# Reading the interface of a minibinder for an ArsR-type protein

The starting design is a 91-residue minibinder that rests mainly its second and fourth helices against the target, a bacterial protein with an ArsR-type helix-turn-helix domain. Every structure and binding effect described here is computed, not measured.

Target sequence: MNKEMATKVFESLASGIRLDVWRLLVKAGLEGRVAGELASELDIAPNTLSFHLKAMLNTGLLSVEQEGRFLRYRANIPLMLDVIAYLTEECCAGHPEACGVMRAESACSPHVLPAQPCCTKE

Starting binder: SPHYNRVLAILDRHGFAAEFENFVLDMDVYIAEEGAEDDYDTEESPETPEEFAEDMAEDFLEEFAEDLSPEEFEEAYENFVAVILERLAAQ

Folding the sequences together gives this model.
């Protein structure tokens, strides 16, 4: 992960529709969602969704797998965790326990995001 | 294009110039790609260029609907539909 890759991720997610897609796919976890399910849940035109899905695939935010006639999309959670690691790298000027306290008190505590990323097993 | 500059001027007043410019860049890439696929899992009918342009313009501008007056929204919409149609025709 480097500055250029992180910038592309942020530029891609500066879209309400793409944030909604991302959050739906994070909630779907390893199951993911097929394009029709996403279009229905977001109540947007199929070609509009296709545009956004392609843009997000090109950035690496999503993966896609063909299941017969259907394309199943999943959030690339490992990529997002790498962005978070990049942003917080070398935090706290040599006081890593302070980062642990701040995380434990945040909305992103170990109870919300486990110590090992749930969707990054390889 | 005078249509592009009109939309940009409206959105720039509200601080959304970068969002518009980035959306158009993504759209140009999308139009230029001969599509490695469009195997949707939904039933579908082919969209006309006009339907595509209208859907794309509406979906983009809806994110700013609370920030735009009704007159600004309508003017931006009409001009953005024209922008998209011009770019589709240039292929």
């Amino acid at each position: 992960m480097n500055k250029e890759m992180a910038t592309k991720v942020f530029e891609s997610l500066a879209s309400g529709i793409r944030l909604d897609v991302w959050r739906l796919l994070v909630k779907a976890g390893l199951e993911g969602r097929v394009a029709g399910e996403l279009a229905s849940e977001l109540d947007i035109a199929p070609n509009t969704l296709s545009f956004h899905l392609k843009a997000m695939l090109n950035t690496g935010l999503l993966s896609v797998e063909q299941e017969g006639r259907f394309l199943r999309y999943r959030a690339n959670i490992p990529l997002m965790l790498d962005v978070i690691a990049y942003l917080t790298e070398e935090c706290c000027a040599g006081h890593p326990e302070a980062c642990g306290v701040m995380r434990a008190e945040s909305a992103c505590s170990p109870h919300v995001l486990p110590a090992q990323p749930c969707c990054t097993k390889e | 294009s005078p249509h592009y500059n009109r939309v940009l001027a409206i959105l720039d007043r509200h601080g959304f110039a970068a969002e518009f410019e980035n959306f158009v860049l993504d759209m140009d890439v999308y139009i230029a790609e001969e599509g490695a696929e469009d195997d949707y899992d939904t039933e579908e009918s082919p969209e006309t260029p006009e339907e595509f342009a209208e859907d794309m313009a509406e979906d983009f501008l809806e994110e700013f609907a609370e920030d735009l007056s009704p007159e600004e929204f309508e003017e931006a919409y009409e001009n953005f539909v024209a922008v998209i149609l011009e770019r589709l025709a240039a292929q």

Binder residues Phe23, Asp26, Tyr30 and Met56 surround the target's Phe51. Binder Asp26 and Glu37 form salt bridges with target Arg18 and Lys54, respectively. The binder's Glu47 and Phe52 meet target Asn47, its Asp59 lies against target Thr48, and its Glu63 hydrogen-bonds to the target backbone at Gly16 and Ile17.

Each step mutates the template, meaning the best design so far, and is compared with it.

## Step 1: D39Y

What does an aromatic ring do at position 39 in binder helix 3?

With D39Y, computed binding goes down. Asp39 has no stable contact with the target and the variant cannot be placed reliably, so contacts do not explain the loss.

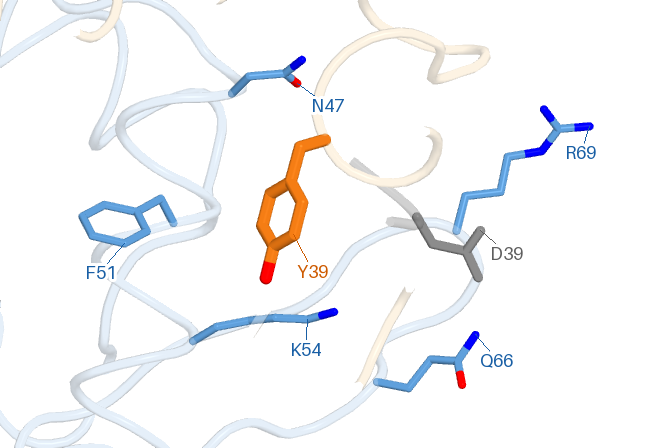
D39Y is overlaid on the template's pose, with the old side chain gray, the new one orange, and target residues including Asn47, Lys54 and Arg69 blue. Each close-up shows one of several predicted models, with close polar atoms joined by dashes; some don't hold up in repeat predictions, and the text doesn't count them.

## Step 2: D26N and E37N

What happens when acids in binder helices 2 and 3 become neutral amides?

D26N and E37N together send computed binding down. The acids pair with target Arg18 and Lys54, while the variant's pose is uncertain. Lost charge attraction is a plausible cause, but neither mutation can be singled out.

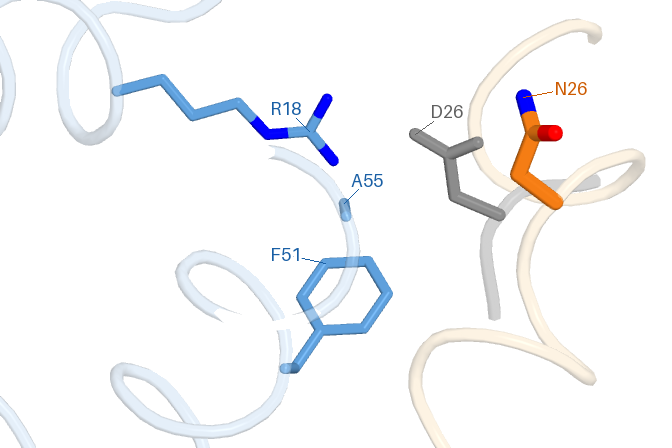
D26N is overlaid on the template's pose beside target Arg18, Phe51 and Ala55.

## Step 3: D41Y and M56Q

How does the binder fare with a loop tyrosine and a glutamine in helix 4?

Computed binding goes down with D41Y and M56Q, and no dependable pose emerges. Asp41 has no lasting target contact, whereas Met56 lies against target Phe51. A polar amide may suit that ring poorly, though either mutation could be responsible.

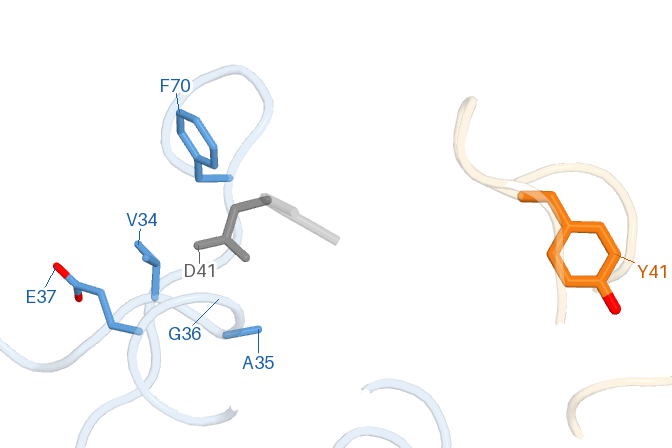
D41Y is overlaid on the template's pose near target Val34, Ala35 and Phe70.

## Step 4: L25R

What follows from exchanging a leucine in binder helix 2 for arginine?

Computed binding goes up with L25R, which enters the template. Neither side chain touches the target consistently, so contacts give no explanation. Arginine may simply suit the surface of this very acidic binder.

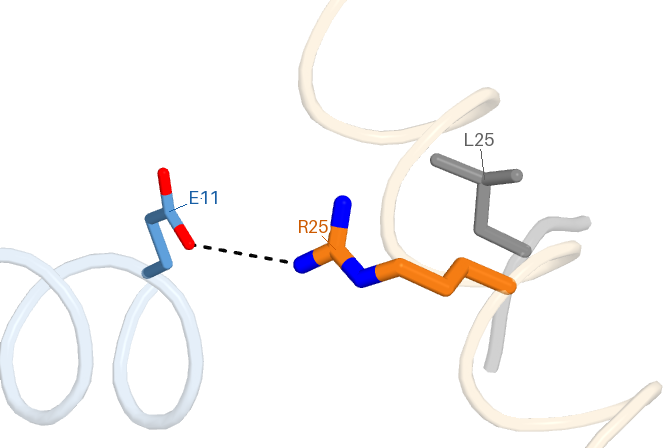
L25R is shown with target Glu11.

## Step 5: Y30Q

How does glutamine compare with tyrosine in binder helix 2?

Y30Q drives computed binding sharply down. Tyr30 rests against target Phe51 and Lys54, and the variant has no trustworthy placement. Glutamine can form hydrogen bonds but probably cannot replace the ring's broad packing surface.

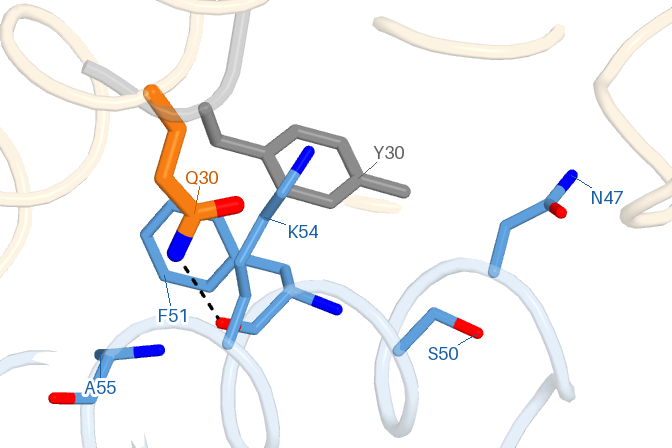
Y30Q appears with target residues including Ser50, Phe51 and Lys54.

## Step 6: E19R

What does reversing a charge early in binder helix 2 do?

With E19R, computed binding goes up, and the mutation is kept. Glu19 only grazes target Ala14, whereas Arg19 lies against that loop residue and hydrogen-bonds to its backbone. Arginine's reach and ability to donate to a carbonyl probably account for the gain.

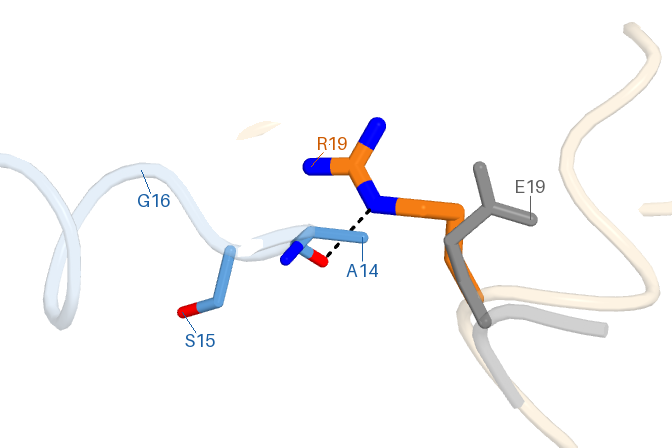
E19R is shown with target Ala14, Ser15 and Gly16.

## Step 7: Y30I

How does a branched hydrophobic residue fare at binder position 30?

Computed binding goes down steeply with Y30I. Isoleucine still meets target Phe51 and Lys54 and adds Ala55, but loses tyrosine's packing and hydrogen bond with Ser50. The salt bridge from binder Glu33 to target Lys54 also disappears. Together with Y30Q, this suggests that the ring's size and shape matter.

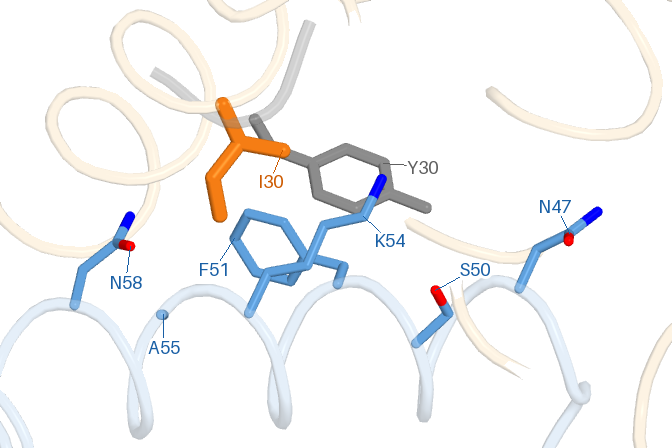
Y30I appears with target residues including Ser50, Phe51, Lys54 and Ala55.

## Step 8: E47Q

What happens when the binder's loop residue Glu47 loses its charge?

E47Q leaves computed binding about the same, and the template keeps Glu47. Both side chains touch and hydrogen-bond to target Asn47, so this neutral partner apparently needs no charge opposite it.

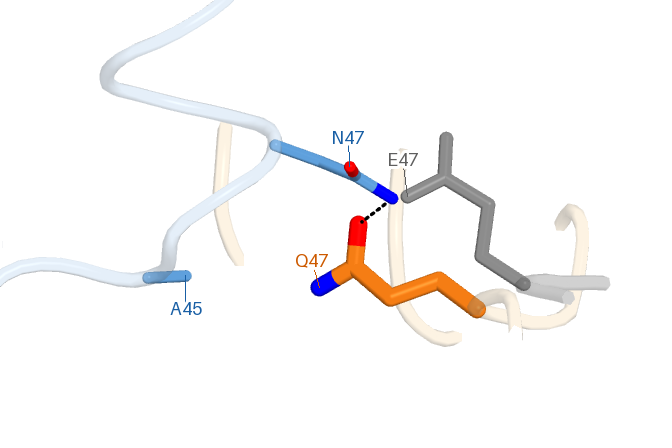
E47Q is shown with target Ala45 and Asn47.

## Step 9: F23R

What does arginine do in place of Phe23 in binder helix 2?

Computed binding holds roughly steady with F23R, which is not kept. Arg23 retains contact with target Phe51, loses His52 and sits near the similarly charged Arg18. Binder Asp59 switches its hydrogen bond from target Thr48 to His52, binder Glu63 gains contact with target Ser15, and binder Asp55 leaves target Ala45. These changes may offset one another.

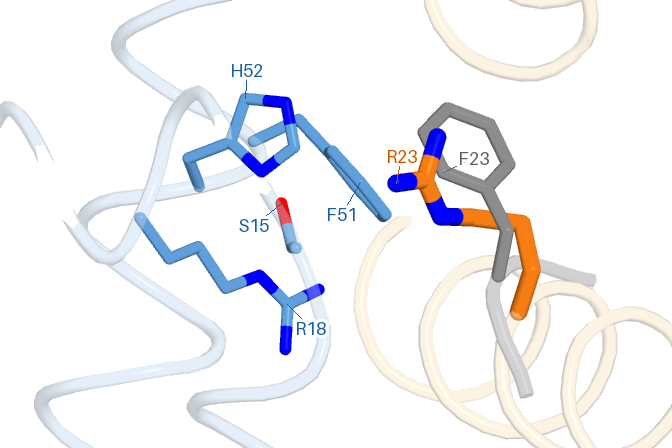
F23R appears with target Ser15, Arg18, Phe51 and His52.

## Step 10: E63Q

How does an amide compare with the acid at position 63 in binder helix 4?

E63Q brings computed binding down. Glu63 hydrogen-bonds to the backbone of target Gly16, while Gln63 merely brushes Ser15 and Gly16. Gly16 begins a target helix, where exposed backbone NH groups probably favor a negatively charged acceptor.

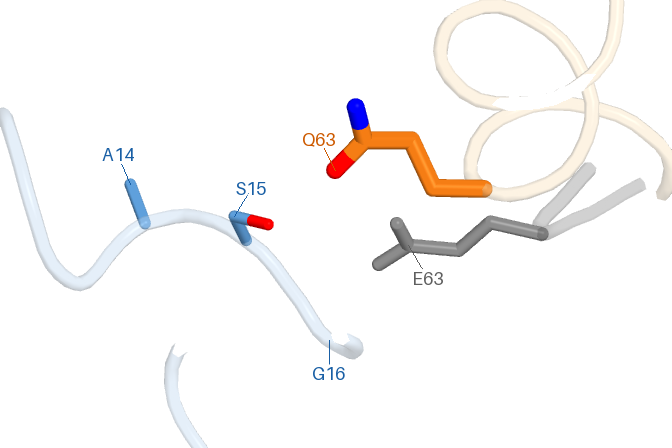
E63Q is shown with target Ala14, Ser15 and Gly16.

## Step 11: D59A and Q91N

What comes of shortening both Asp59 in binder helix 4 and the binder's terminal side chain?

Computed binding is little changed by D59A with Q91N, so the template stands. Asp59 hydrogen-bonds to target Thr48, whereas alanine only skims Thr48 and Ile17. Binder Glu63 gains contact with target Ser15, and position 91 has no regular partner in either form.

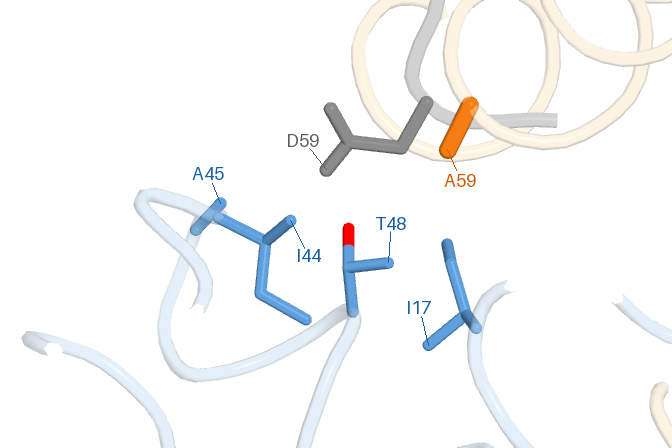
D59A appears with target Ile17, Ile44, Ala45 and Thr48.

## Step 12: D59A

What does D59A do alone?

Computed binding again stays level, and the template is unchanged. The hydrogen bond to target Thr48 is lost, while binder Glu63 gains one to the backbone of target Ile17. Asp59's bond seems either dispensable or compensated.

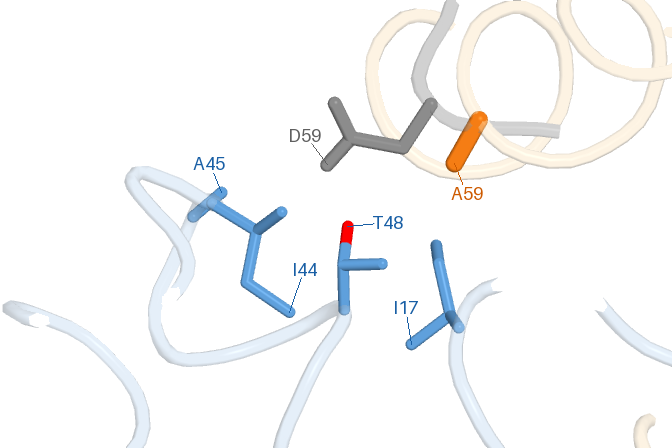
D59A is shown beside target Ile17, Ile44, Ala45 and Thr48.

## Step 13: M27F and D59A

What if D59A comes with a phenylalanine in binder helix 2?

Computed binding goes up with M27F and D59A, and both join the template. Phe27 contacts target Phe51 as methionine does, while Ala59 again gives up the hydrogen bond to target Thr48. Since D59A alone is neutral, the gain points to M27F, at least in this pairing. A rigid ring may fit against Phe51 better than a flexible chain.

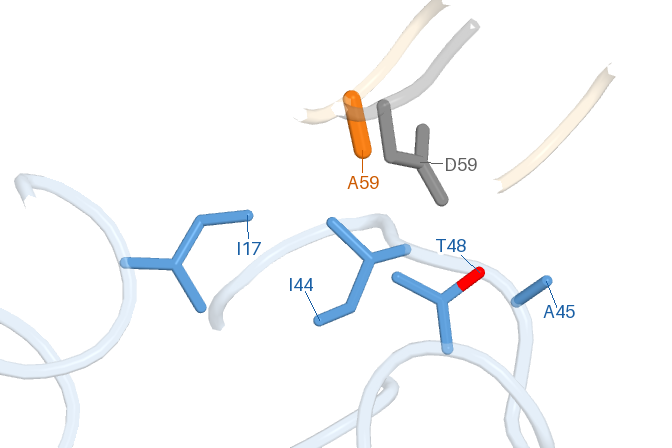
The D59A mutation of this pair appears with target Ile17, Ile44, Ala45 and Thr48.

## Step 14: E33D and Y40W

What do a shorter acid in binder helix 2 and a larger ring in helix 3 do?

E33D with Y40W leaves computed binding much as it is, and neither is kept. Asp33 preserves the salt bridge to target Lys54 but loses the hydrogen bond to Asn58. The ring at position 40 moves from target Ala35 to Gln66, and binder Asp41 loses its salt bridge to target Arg69. These contacts may matter little, or their effects may cancel.

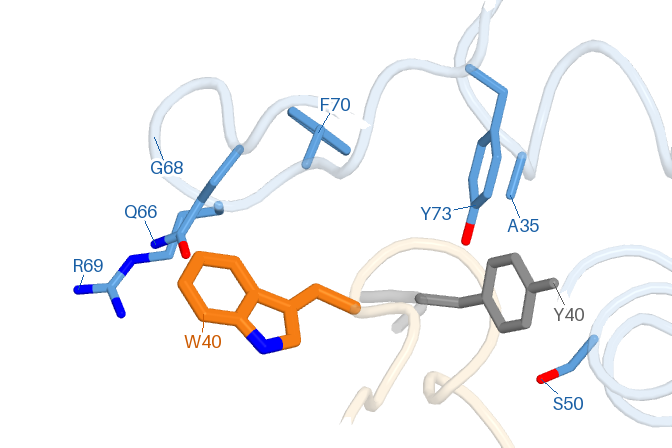
Y40W is shown with target residues including Ala35, Gln66 and Arg69.

## Step 15: M56I

How does isoleucine compare with methionine in binder helix 4?

With M56I, computed binding goes down. Both residues contact target Thr48 and Phe51. Elsewhere, binder Arg19 loses its packing against target Ala14, while binder Glu63 gains contacts with target Ser15 and Ile17. The contacts leave the cause unclear, though flexible, unbranched methionine may fit more closely.

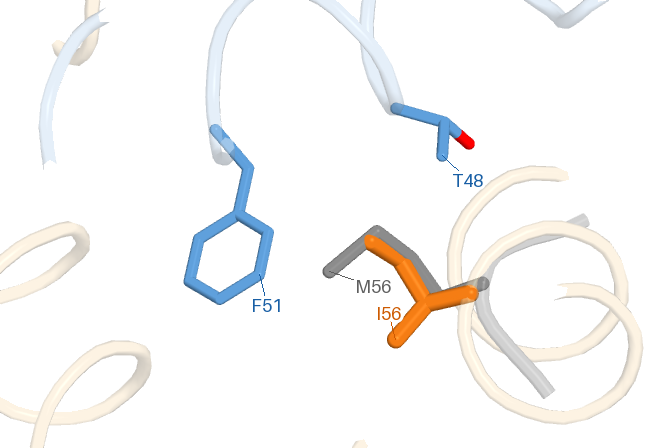
M56I appears with target Thr48 and Phe51.

## Step 16: E63A

What happens when the binder's Glu63 side chain is trimmed to a methyl group?

Computed binding goes far down with E63A. The hydrogen bond to target Gly16 vanishes and the binder shifts, with its Tyr40 meeting target Arg69 as its Asp41 loses the salt bridge there. Alongside the milder loss with glutamine, this suggests that the carboxylate anchors the pose.

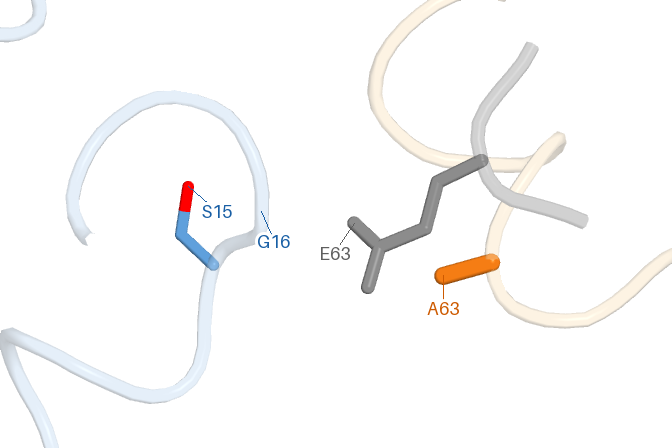
E63A is shown with target Ser15 and Gly16.

## Step 17: D39V

How does a small hydrophobic residue fare at position 39 in binder helix 3?

D39V sends computed binding up and is kept. Asp39 has no stable target contact, and valine only grazes target Asn47. Nearby, however, binder Thr42 and the backbone of Tyr40 gain hydrogen bonds to Asn47, and binder Ser45 meets target Pro46. Binder Glu33 loses packing against target Lys54, and binder Asp41 its salt bridge to Arg69. Valine may help reposition the adjoining loop; given the loss with D39Y, removing the charge seems insufficient by itself.

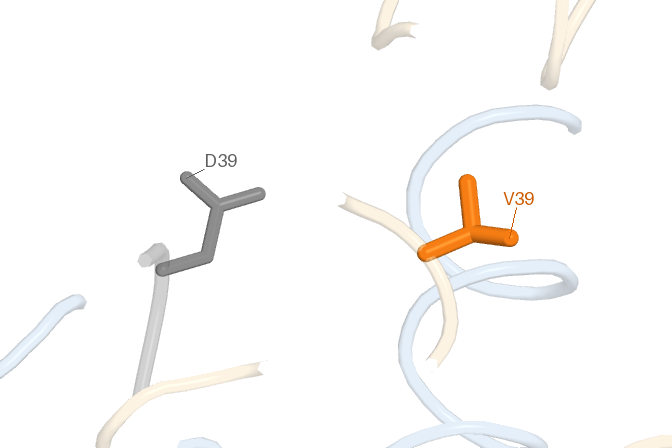
D39V is shown with the previous binder overlaid on the new pose and no target residue close enough to draw.

## The resulting design

The best design carries E19R, L25R, M27F, D39V and D59A. Its computed binding is far above that of the start, and its interface is predicted with confidence.

Final binder: SPHYNRVLAILDRHGFAARFENFVRDFDVYIAEEGAEDVYDTEESPETPEEFAEDMAEAFLEEFAEDLSPEEFEEAYENFVAVILERLAAQ

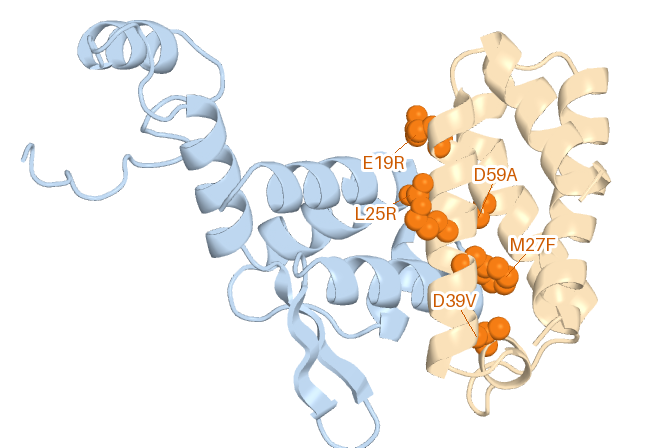
The whole final complex shows the target in pale blue, the binder in pale orange, and side chains that differ from the start as orange spheres.

## What this target wants from a binder

The predictions favor a closely fitted, largely hydrophobic cluster around target Phe51, with tyrosine at binder position 30, phenylalanine at 27 and methionine at 56. They also favor side chains that engage the target backbone: arginine at 19 for Ala14 and glutamate at 63 for Gly16. Valine at binder position 39 seems to help neighboring residues reach target Asn47, and arginine at 25 is favored without a steady contact.

Acids facing target Arg18 and Lys54, supplied in the final binder by Asp26 and Glu34, look worth keeping, although their individual contributions are not isolated. Binder positions 23, 47 and 59 tolerate the substitutions tried. The predictions argue against glutamine or isoleucine at 30, isoleucine at 56, tyrosine at 39, neutralizing 26 and 37 together, and removing the carboxylate at 63.